# Questions at the Interface: a Nanobody against Bacterial Ribosomal Protein bL28

The target is the large ribosomal subunit protein bL28 from Bacteria. Nothing here has been measured: every structure, contact and outcome is a computed prediction.

Target sequence, numbered sequentially from its first residue: MSRECAVTEKKPMSGHNVSHANNKTKRRFDVNLQNVSLYSEKLKRSISLRVTNHGLRTIEHNGGIDAYVLSTPASKLSLIMRDLKKKLKSA

Starting nanobody sequence, numbered the same way: EVQLVESGGGLVQPGGSLRLSCTASGMVSDIIFMGWYRQAPGNQRELAATISSRGRITYADSVKGRFTISRDKNTVYLQMNSLKPEDTAVYYCHLLGITSSDNIKQYWGQGTQVTVSS

Backbone model:
Amino acid sequence: MSRECAVTEKKPMSGHNVSHANNKTKRRFDVNLQNVSLYSEKLKRSISLRVTNHGLRTIEHNGGIDAYVLSTPASKLSLIMRDLKKKLKSA
Amino acid sequence: EVQLVESGGGLVQPGGSLRLSCTASGMVSDIIFMGWYRQAPGNQRELAATISSRGRITYADSVKGRFTISRDKNTVYLQMNSLKPEDTAVYYCHLLGITSSDNIKQYWGQGTQVTVSS
Repeated sequence: MSRECAVTEKKPMSGHNVSHANNKTKRRFDVNLQNVSLYSEKLKRSISLRVTNHGLRTIEHNGGIDAYVLSTPASKLSLIMRDLKKKLKSA
Repeated sequence: EVQLVESGGGLVQPGGSLRLSCTASGMVSDIIFMGWYRQAPGNQRELAATISSRGRITYADSVKGRFTISRDKNTVYLQMNSLKPEDTAVYYCHLLGITSSDNIKQYWGQGTQVTVSS
């Protein structure tokens, strides 16, 4: 499933909608991802995300999850983050 | 191994104040967040306040203006003023960090009871 880091653009060779999500690339993605909860002030709840340490630092550097998502173009966001961006814009 | 040691909970009357403290001991490489979560009986654990390594502070709406978080190195404090019965909960110290082996780790304290009752 959600083996892609929510922040980074690193993906399995052809993306998550392809068939080898649990084979030759699985080990690399598993060692780089951790599940964390990041609080959204605008949504008033915690958002559970799988991120790398690089992704977590990027989010904090940009001022937290709300600021990061709102300041990042949708084309550079993961699908989970694009959905979050839509929710943040309508809040 | 990181250990979180909490103190400062107790029983107070509505309108009262308490100050929680939490010290992280052990091998702590990069602290990203320290903060306080709380859990009332029958509810999910929810954020009360966090402070990041860069000094960014976040409060839940329910505590804004009444709670103040601060941090001195490996110690985080929560000053709780104008306490209400709704603030009754177990308060857990939380640390989110990155270890020297580049892994994200979360640590939780044992919890300290805060009871606001007349």

## CDR2 and CDR3 against the target's helix

Does combining p.Arg54Asn, p.Ile57Arg and p.Ile104Phe undermine what the best design so far, here the starting nanobody, already does well against the target?

Result: Yes, it is predicted to undermine it severely, so the starting nanobody stays the best design so far. In that parent, Arg54 in CDR2 lies against the target's Glu60 and His61, while Ile57 only grazes Glu41. Ile104 in CDR3 fills a greasy patch made by Gln34, Val36, Val51, Asn53 and Leu56. The variant has no reliable predicted pose, so its new contacts cannot be read. One likely factor is that Asn54 gives up a positive charge near Glu60, but the three edits cannot be separated.

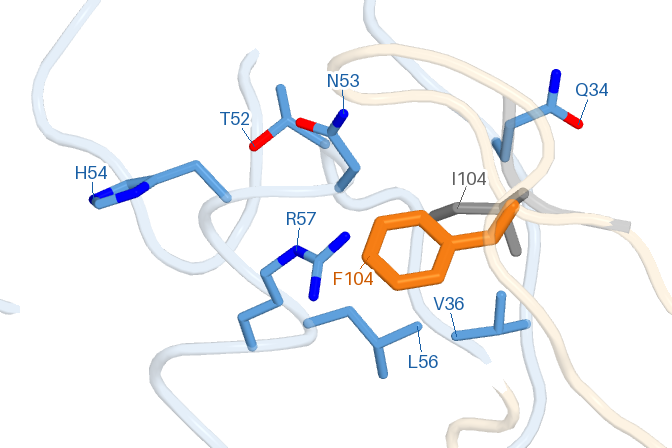
Close-up of p.Ile104Phe, the variant laid onto the earlier design's pose, with the old side chain gray, the new one orange and target residues Gln34, Val36, Thr52, Asn53, His54, Leu56 and Arg57 blue. Dashes in these pictures mark polar contacts in a single prediction; the description keeps to bonds found in a majority of the models.

Judge the variant carrying p.Arg54Ser, p.Ile104Leu and p.Gln106Trp: does binding to the target drop?

Result: Yes, it is predicted to drop by a wide margin, and the starting nanobody remains the one to build on. Arg54 and Ile104 have the roles just described. Gln106, near the end of CDR3, uses its side chain to hydrogen-bond the backbone of the target's Asn35. Again the modelled pose is too uncertain to show what replaces these contacts. Trp106 is much bulkier than glutamine and may not fit there, though any of the three edits could be responsible.

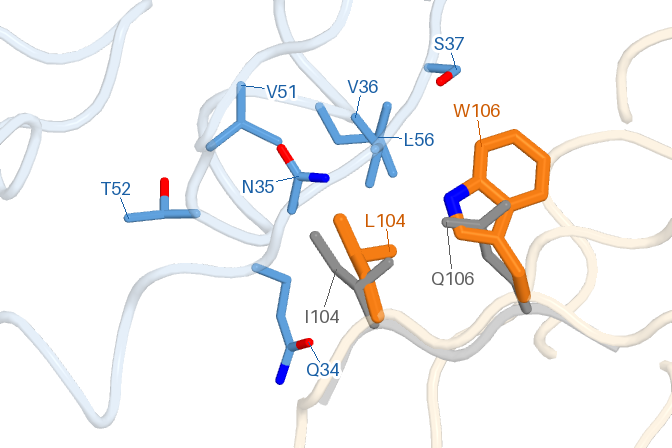
Close-up of p.Ile104Leu and p.Gln106Trp, the variant laid onto the earlier design's pose, with target residues Gln34, Asn35, Val36, Ser37, Val51, Thr52 and Leu56.

## CDR2 beside Tyr39 and Glu41

Does p.Thr58Ile sacrifice binding strength?

Result: No, predicted strength improves by a wide margin, and this single edit becomes the best design so far. Thr58, at the end of CDR2, touches the target's Tyr39 and Glu41 and hydrogen-bonds Glu41. Ile58 gives up that hydrogen bond but still rests on both residues. The likely gain is a more hydrophobic side chain beside the aromatic ring of Tyr39. Elsewhere, the binder's Arg56 picks up a salt bridge with Glu41, while Gln106 loses its bond to the backbone of Asn35.

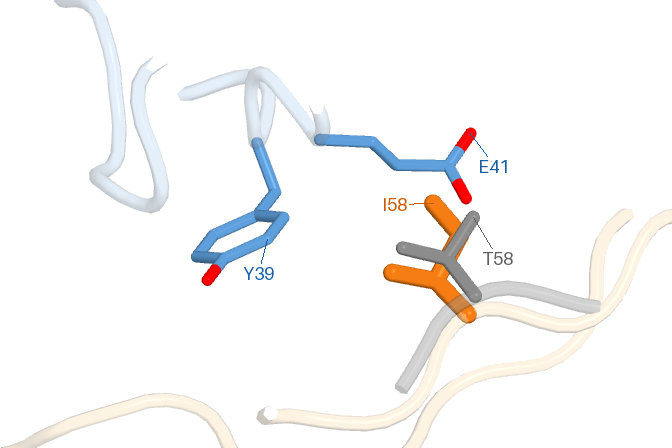
Close-up of p.Thr58Ile with target residues Tyr39 and Glu41.

## CDR1 and the far end of CDR3

Does p.Asp30Glu with p.Ile104Pro undermine what the best design so far already does well against the target?

Result: No, it is predicted to build on it, a plain improvement, and both edits are carried forward. Asp30 in CDR1 forms a salt bridge with the target's Arg57, and Glu30 keeps it, as expected from an equal charge. In CDR3, Pro104 leaves Gln34 and Val36 but stays against Asn53 and Leu56 and adds Val51 and Thr52. Nearby, Gln106 now bonds the backbone of Ser37. The two edits arrive together, so neither can claim the gain.

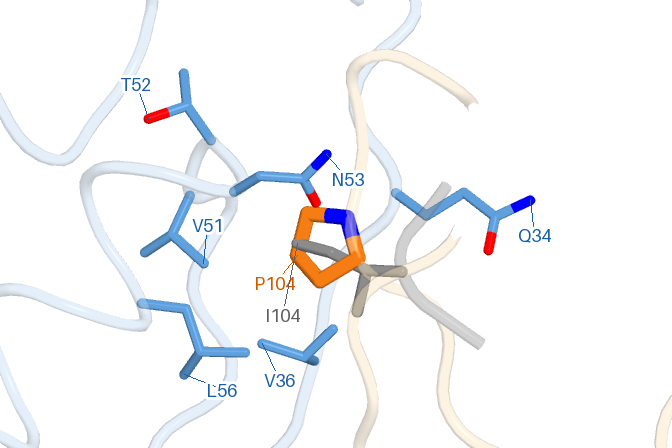
Close-up of p.Ile104Pro with target residues Gln34, Val36, Val51, Thr52, Asn53 and Leu56.

Judge the variant with p.Asn103Gln, p.Lys105Arg and p.Gln106Glu: does binding to the target drop?

Result: Yes, a plain drop is predicted, and the parent is kept. All three residues sit in CDR3. Asn103 touches the target's Leu33, whereas Gln103 hydrogen-bonds Asn32. Lys105 makes only slight contact with Gln34, and Arg105 gains a hydrogen bond to it. Glu106 keeps Val36 and the backbone of Ser37 and adds a bond to the Ser37 side chain. These gains do not explain the drop. The losses are a backbone bond from Ser101 to Asn53 and Pro104's contact with Leu56.

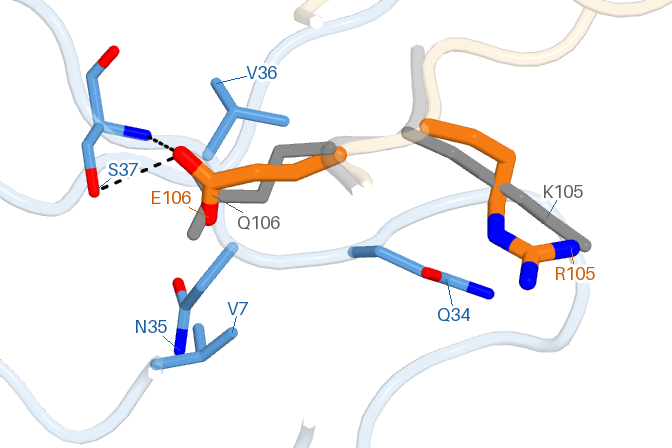
Close-up of p.Gln106Glu and p.Lys105Arg, the old binder laid onto the new pose, with target residues Val7, Gln34, Asn35, Val36 and Ser37.

Does combining p.Asp102Asn, p.Pro104Ile and p.Gln106Glu sacrifice binding strength?

Result: No, strength is predicted to be preserved, with no gain to justify a change of parent. Asp102 in CDR3 meets the target's Asn53 through its backbone, and Asn102 retains part of that link. Ile104 returns to Gln34 while holding Asn53 and Leu56, but leaves Val51 and Thr52. Glu106 is left with only a slight touch on Ser37. The hydrophobic character of position 104 survives, which may help offset the losses.

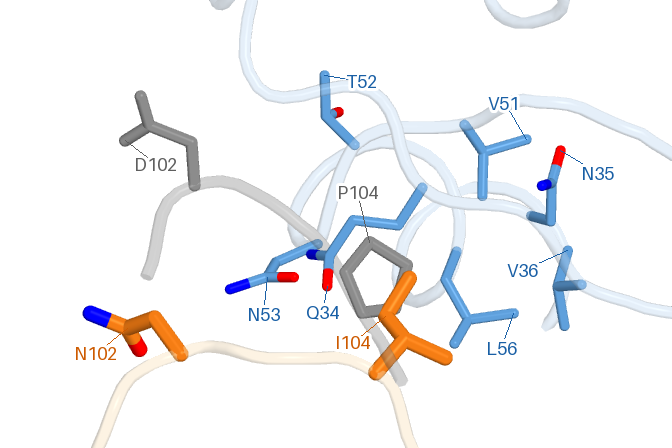
Close-up of p.Pro104Ile and p.Asp102Asn with target residues Gln34, Asn35, Val36, Val51, Thr52, Asn53 and Leu56.

Does putting p.Asp102Asn, p.Asn103Gln and p.Pro104Thr together undermine what the best design so far already does well against the target?

Result: Yes, it is predicted to undermine it by a wide margin, so the parent stands. Asn102 still bonds Asn53, but Gln103 swaps its contact with Leu33 for a faint one with Val31. Thr104 hydrogen-bonds Gln34 and the backbone of Asn53, yet no longer rests on Val51, Thr52 or Leu56. A plausible reason is that a more polar side chain suits this greasy patch poorly. Gln106 also loses its bond to Ser37, and the edits remain entangled.

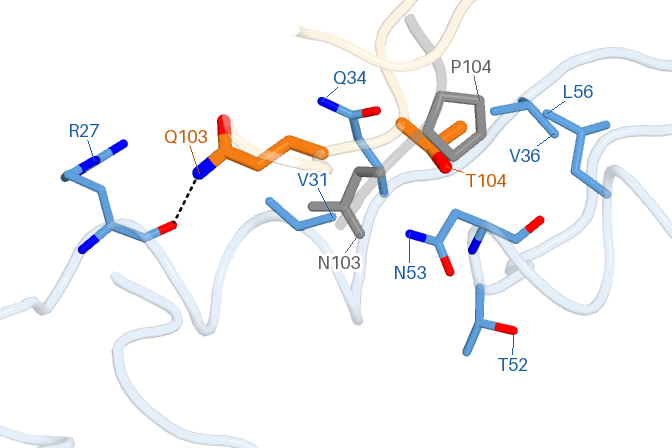
Close-up of p.Pro104Thr and p.Asn103Gln with target residues Arg27, Val31, Gln34, Val36, Thr52, Asn53 and Leu56.

Judge the p.Gln106Glu variant, a single edit: does binding to the target drop?

Result: No, it is predicted to hold steady, and the parent is retained. Gln106 rests on the target's Val36 and bonds the backbone of Ser37. Glu106 does both, and also contacts and hydrogen-bonds the Ser37 side chain. The extra contacts bring no clear predicted gain. Since this edit alone is close to neutral, the earlier drop alongside p.Asn103Gln and p.Lys105Arg probably owes more to those edits or to the combination.

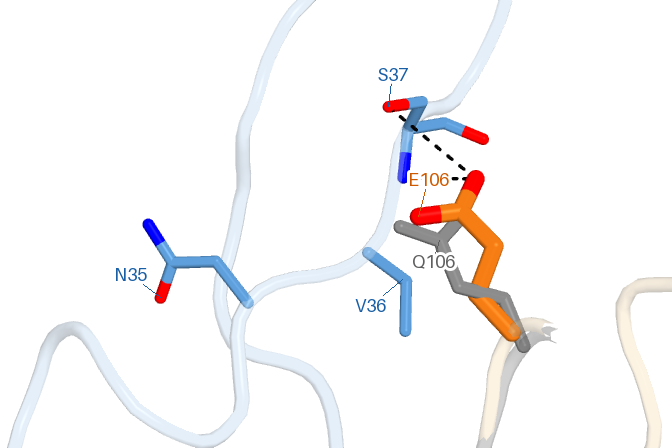
Close-up of p.Gln106Glu with target residues Asn35, Val36 and Ser37.

## CDR2 and CDR3 changed together

Does p.Ile58Asn with p.Asp102Gly sacrifice binding strength?

Result: Yes, strength is predicted to be plainly sacrificed, and neither edit is kept. Ile58 rests on the target's Tyr39 and Glu41, while Asn58 keeps only Tyr39. Asparagine is polar, so it is probably a weaker partner for that ring. Gly102 retains one backbone bond to Asn53. The binder's Arg56 also loses its salt bridges with Glu41 and Glu60. The pair cannot be split, but the outcome agrees with the earlier benefit of isoleucine at position 58.

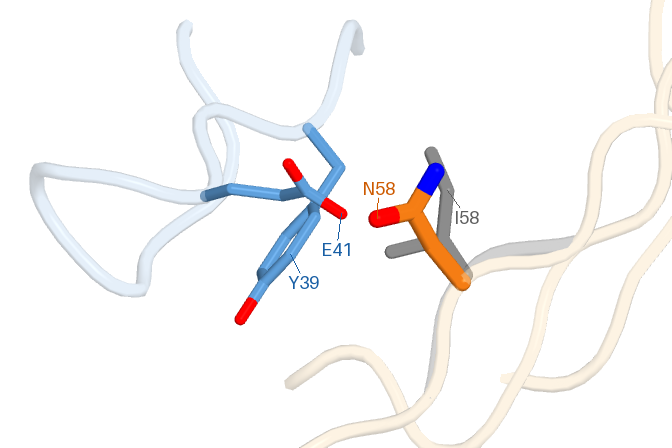
Close-up of p.Ile58Asn, the old binder laid onto the new pose, with target residues Tyr39 and Glu41.

## CDR1 and CDR3 around Leu56

Does combining p.Ile32Phe, p.Ser101Gln and p.Pro104Val undermine what the best design so far already does well against the target?

Result: Yes, it is predicted to undermine it plainly, and the parent is kept. Ile32 in CDR1 covers the target's Leu56 and Glu60; Phe32 covers both and reaches Arg57. Ser101 gives up its backbone bond to Asn53 when it becomes glutamine. Val104 keeps Thr52, Asn53 and Leu56 but not Val51. Elsewhere, Phe33 leaves Glu60 and Arg56 loses the backbone of Gly63. The larger Phe32 may disturb its neighbors, though no single edit can be blamed.

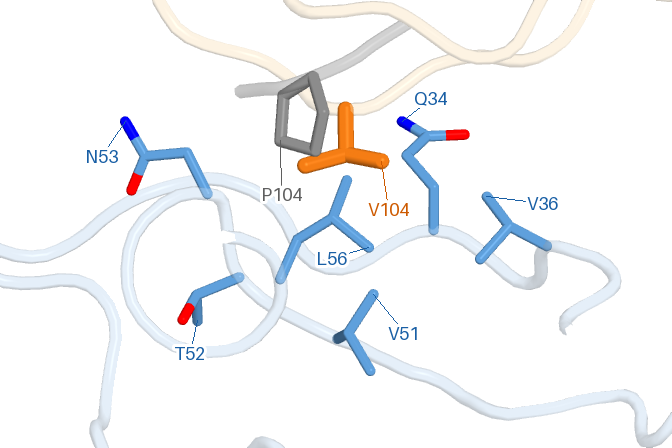
Close-up of p.Pro104Val with target residues Gln34, Val36, Val51, Thr52, Asn53 and Leu56.

## CDR2 at Glu60

Judge the p.Ser52Gly variant: does binding to the target drop?

Result: Yes, a plain drop is predicted, and serine stays. Ser52 in CDR2 touches the target's Glu60 and hydrogen-bonds it. Gly52 has no side chain to do this and is left with only a trace of contact. Ile32 in CDR1 also loses its hold on Glu60, while Thr99 gains a backbone bond to Asn53 that does not make up the difference. Because the edit stands alone, the drop can be assigned to it.

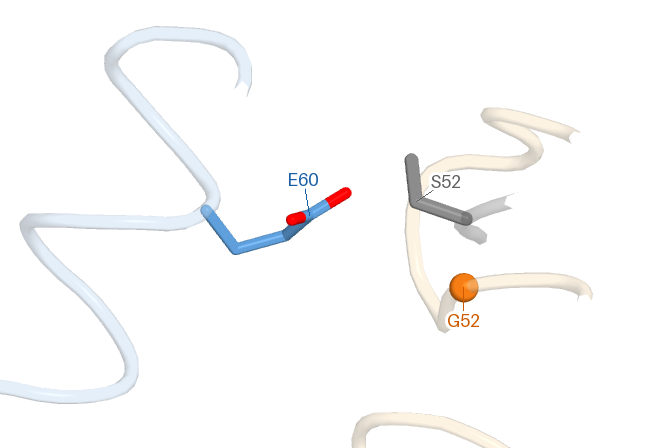
Close-up of p.Ser52Gly with target residue Glu60.

## CDR3 and its partners Asn53 and Arg57

Does combining p.Asp102Glu, p.Asn103Leu and p.Lys105Asp sacrifice binding strength?

Result: Yes, strength is predicted to be plainly sacrificed, and the parent remains in place. Glu102 keeps only part of the backbone pairing with the target's Asn53. Leu103 leaves Leu33 for slight contacts with Gln34, Val51 and Asn53. Lys105 has only a marginal contact with Gln34, and Asp105 has no lasting one. The modest contact losses fit a drop, but they do not show which edit matters most.

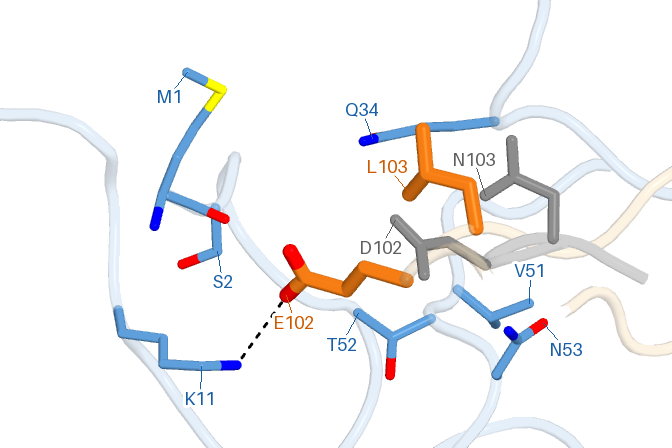
Close-up of p.Asn103Leu and p.Asp102Glu with target residues Met1, Ser2, Lys11, Gln34, Val51, Thr52 and Asn53.

Does p.Glu30Trp with p.Ile98Glu undermine what the best design so far already does well against the target?

Result: Yes, it is predicted to undermine it plainly, so both original residues stay. Glu30 in CDR1 holds the target's Arg57 in a salt bridge; Trp30, which has no charge, finds no stable partner. Ile98 in CDR3 rests on Asn53 and Arg57, and Glu98 does the same while forming its own salt bridge with Arg57. In effect the charge moves from one loop to the other, and the hydrophobic side chain of Ile98 is lost. That exchange may be the cost, but the edits are not separated.

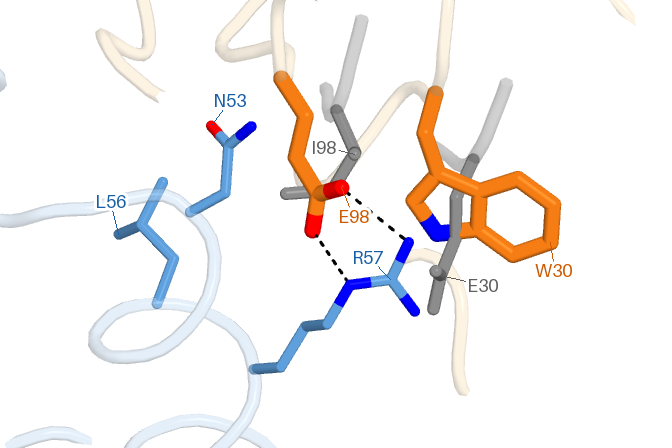
Close-up of p.Ile98Glu and p.Glu30Trp with target residues Asn53, Leu56 and Arg57.

Judge the p.Asp102Asn variant, now tested alone: does binding to the target drop?

Result: No, it is predicted to hold steady, and the parent is unchanged. Asp102 meets the target's Asn53 through its backbone, and Asn102 keeps one of those bonds. Ser101 loses its backbone bond to Asn53 and Pro104 leaves Leu56, while Arg54 gains a backbone bond to Glu60 and Leu96 reaches Leu38. Gains and losses seem to balance. Removing the charge matters little here, perhaps because the backbone makes the main contact.

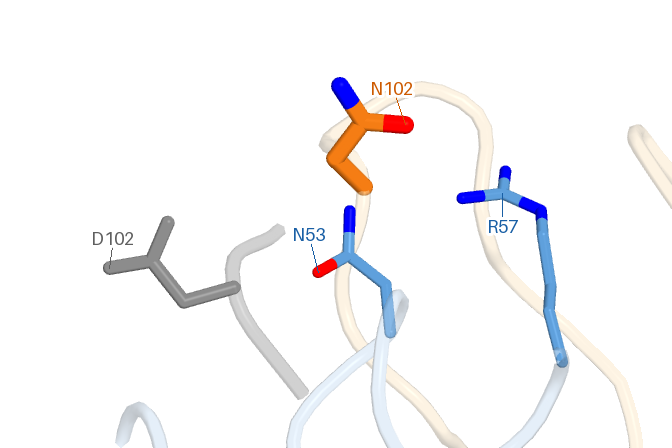
Close-up of p.Asp102Asn, the old binder laid onto the new pose, with target residues Asn53 and Arg57.

## CDR3 along the Val36 strand

Does combining p.Leu96Val, p.Pro104Val and p.Gln106Glu sacrifice binding strength?

Result: No, predicted strength plainly improves, and all three edits enter the best design so far. Val96 covers the target's Val36 and Leu56 just as Leu96 does. Val104 matches proline's contacts with Val51, Thr52, Asn53 and Leu56. Glu106 adds a bond to the Ser37 side chain. Phe33 in CDR1 also gains Leu38 and Leu56. Since p.Gln106Glu alone is nearly neutral, the valines or the combination may matter more, but no variant isolates them.

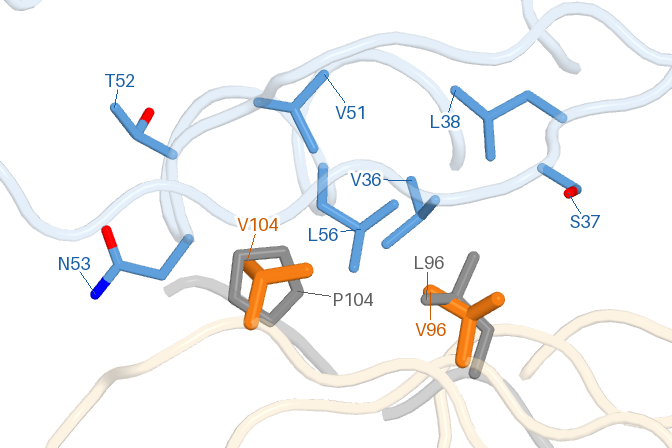
Close-up of p.Pro104Val and p.Leu96Val with target residues Val36, Ser37, Leu38, Val51, Thr52, Asn53 and Leu56.

## Charged positions in CDR2 and CDR3

Does combining p.Arg54Asn, p.Arg56Thr and p.Glu106Arg undermine what the best design so far already does well against the target?

Result: Yes, it is predicted to undermine it by a wide margin, and none of the three is kept. Arg54 lies against the target's Glu60 and His61. Arg56 forms a salt bridge with Glu41 and bonds the backbone of Gly63. Glu106 serves Val36 and Ser37. The variant's pose is too unreliable to read, but two positive charges vanish from a region containing Glu41 and Glu60, which probably hurts. The share due to Arg106 is unknown.

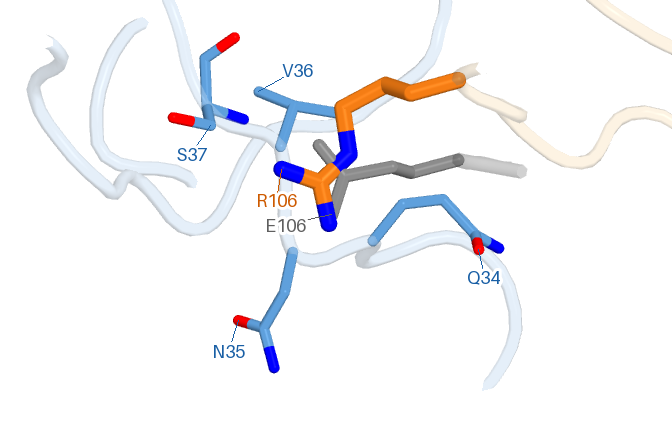
Close-up of p.Glu106Arg with target residues Gln34, Asn35, Val36 and Ser37.

## CDR1 and CDR2 side by side

Judge the variant with p.Ile32Glu and p.Ile58Leu: does binding to the target drop?

Result: Yes, a plain drop is predicted, and both isoleucines stay. Ile32 covers the target's Leu56 and Glu60, but Glu32 keeps only Leu56. A negative side chain is likely to be unwelcome near Glu60. Leu58 still contacts Tyr39 and Glu41, so the contacts show no fault there. Phe33 loses Leu56, and Arg54 loses its backbone bond to Glu60. The change at position 32 looks the likelier cause, without proof.

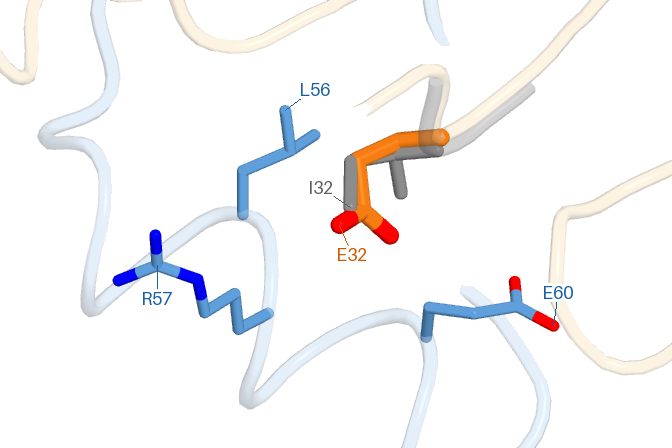
Close-up of p.Ile32Glu with target residues Leu56, Arg57 and Glu60.

## The end of CDR3 once more

Does p.Val104Leu with p.Glu106Arg sacrifice binding strength?

Result: Yes, strength is predicted to be sacrificed by a wide margin, and the parent stands. Val104 touches the target's Val51, Thr52, Asn53 and Leu56, while Leu104 keeps only Leu56 and adds Gln34. Arg106 abandons Val36 and Ser37 for Asn35. Asp102 gains a salt bridge with Arg57, yet Phe33 loses Leu56 and Glu60. The larger leucine may fit this patch less well, but the two edits share the blame.

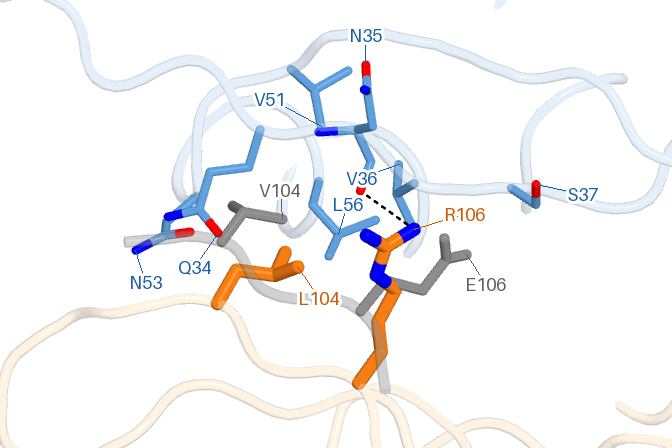
Close-up of p.Val104Leu and p.Glu106Arg with target residues Gln34, Asn35, Val36, Ser37, Val51, Asn53 and Leu56.

## The best design overall

Which design finishes ahead? It is the one that joins p.Leu96Val, p.Pro104Val and p.Gln106Glu to the earlier p.Asp30Glu and p.Thr58Ile. It is predicted to bind far better than the starting nanobody.

Final nanobody sequence: EVQLVESGGGLVQPGGSLRLSCTASGMVSEIIFMGWYRQAPGNQRELAATISSRGRIIYADSVKGRFTISRDKNTVYLQMNSLKPEDTAVYYCHLVGITSSDNVKEYWGQGTQVTVSS

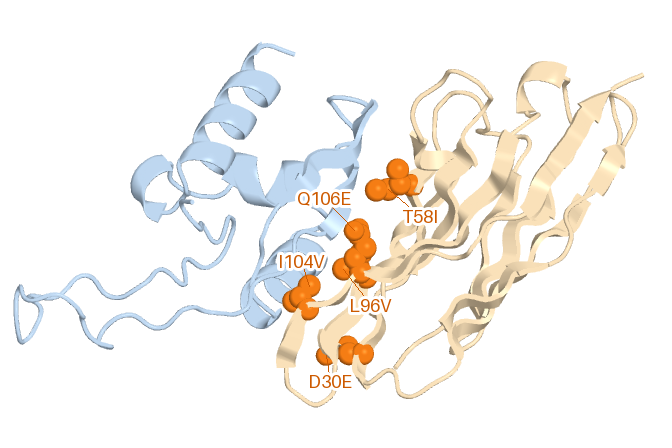
The whole final complex, with the target pale blue, the binder pale orange and the side chains that differ from the start shown as orange spheres.

## What this target wants from a binder

What do the predictions favor? The clearest lessons come from single edits. Position 58 favors isoleucine over threonine beside Tyr39 and Glu41; asparagine and leucine appear only in weaker combinations. Position 52 favors serine, which reaches Glu60, over glycine.

In CDR3, position 104 favors a compact hydrophobic residue against Val51, Asn53 and Leu56. Valine belongs to the best design, but also to one weaker combination. Threonine, phenylalanine and leucine appear only in variants that fall far behind. Position 96 accepts valine, and position 98 seems best left as isoleucine. Position 106 tolerates glutamine or glutamate near Ser37, while arginine and tryptophan occur only in large predicted losses. Position 102 tolerates aspartate or asparagine, since its backbone does much of the work at Asn53.

Charge should match the target. An acid at position 30 suits Arg57, and arginines at 54 and 56 suit the area around Glu41, Glu60 and His61. Position 32 favors isoleucine over phenylalanine or glutamate. These lessons rest on combined edits, so they are leanings rather than rules. Extra contacts alone are also a poor guide: several variants gain hydrogen bonds or salt bridges and are still predicted to bind less well.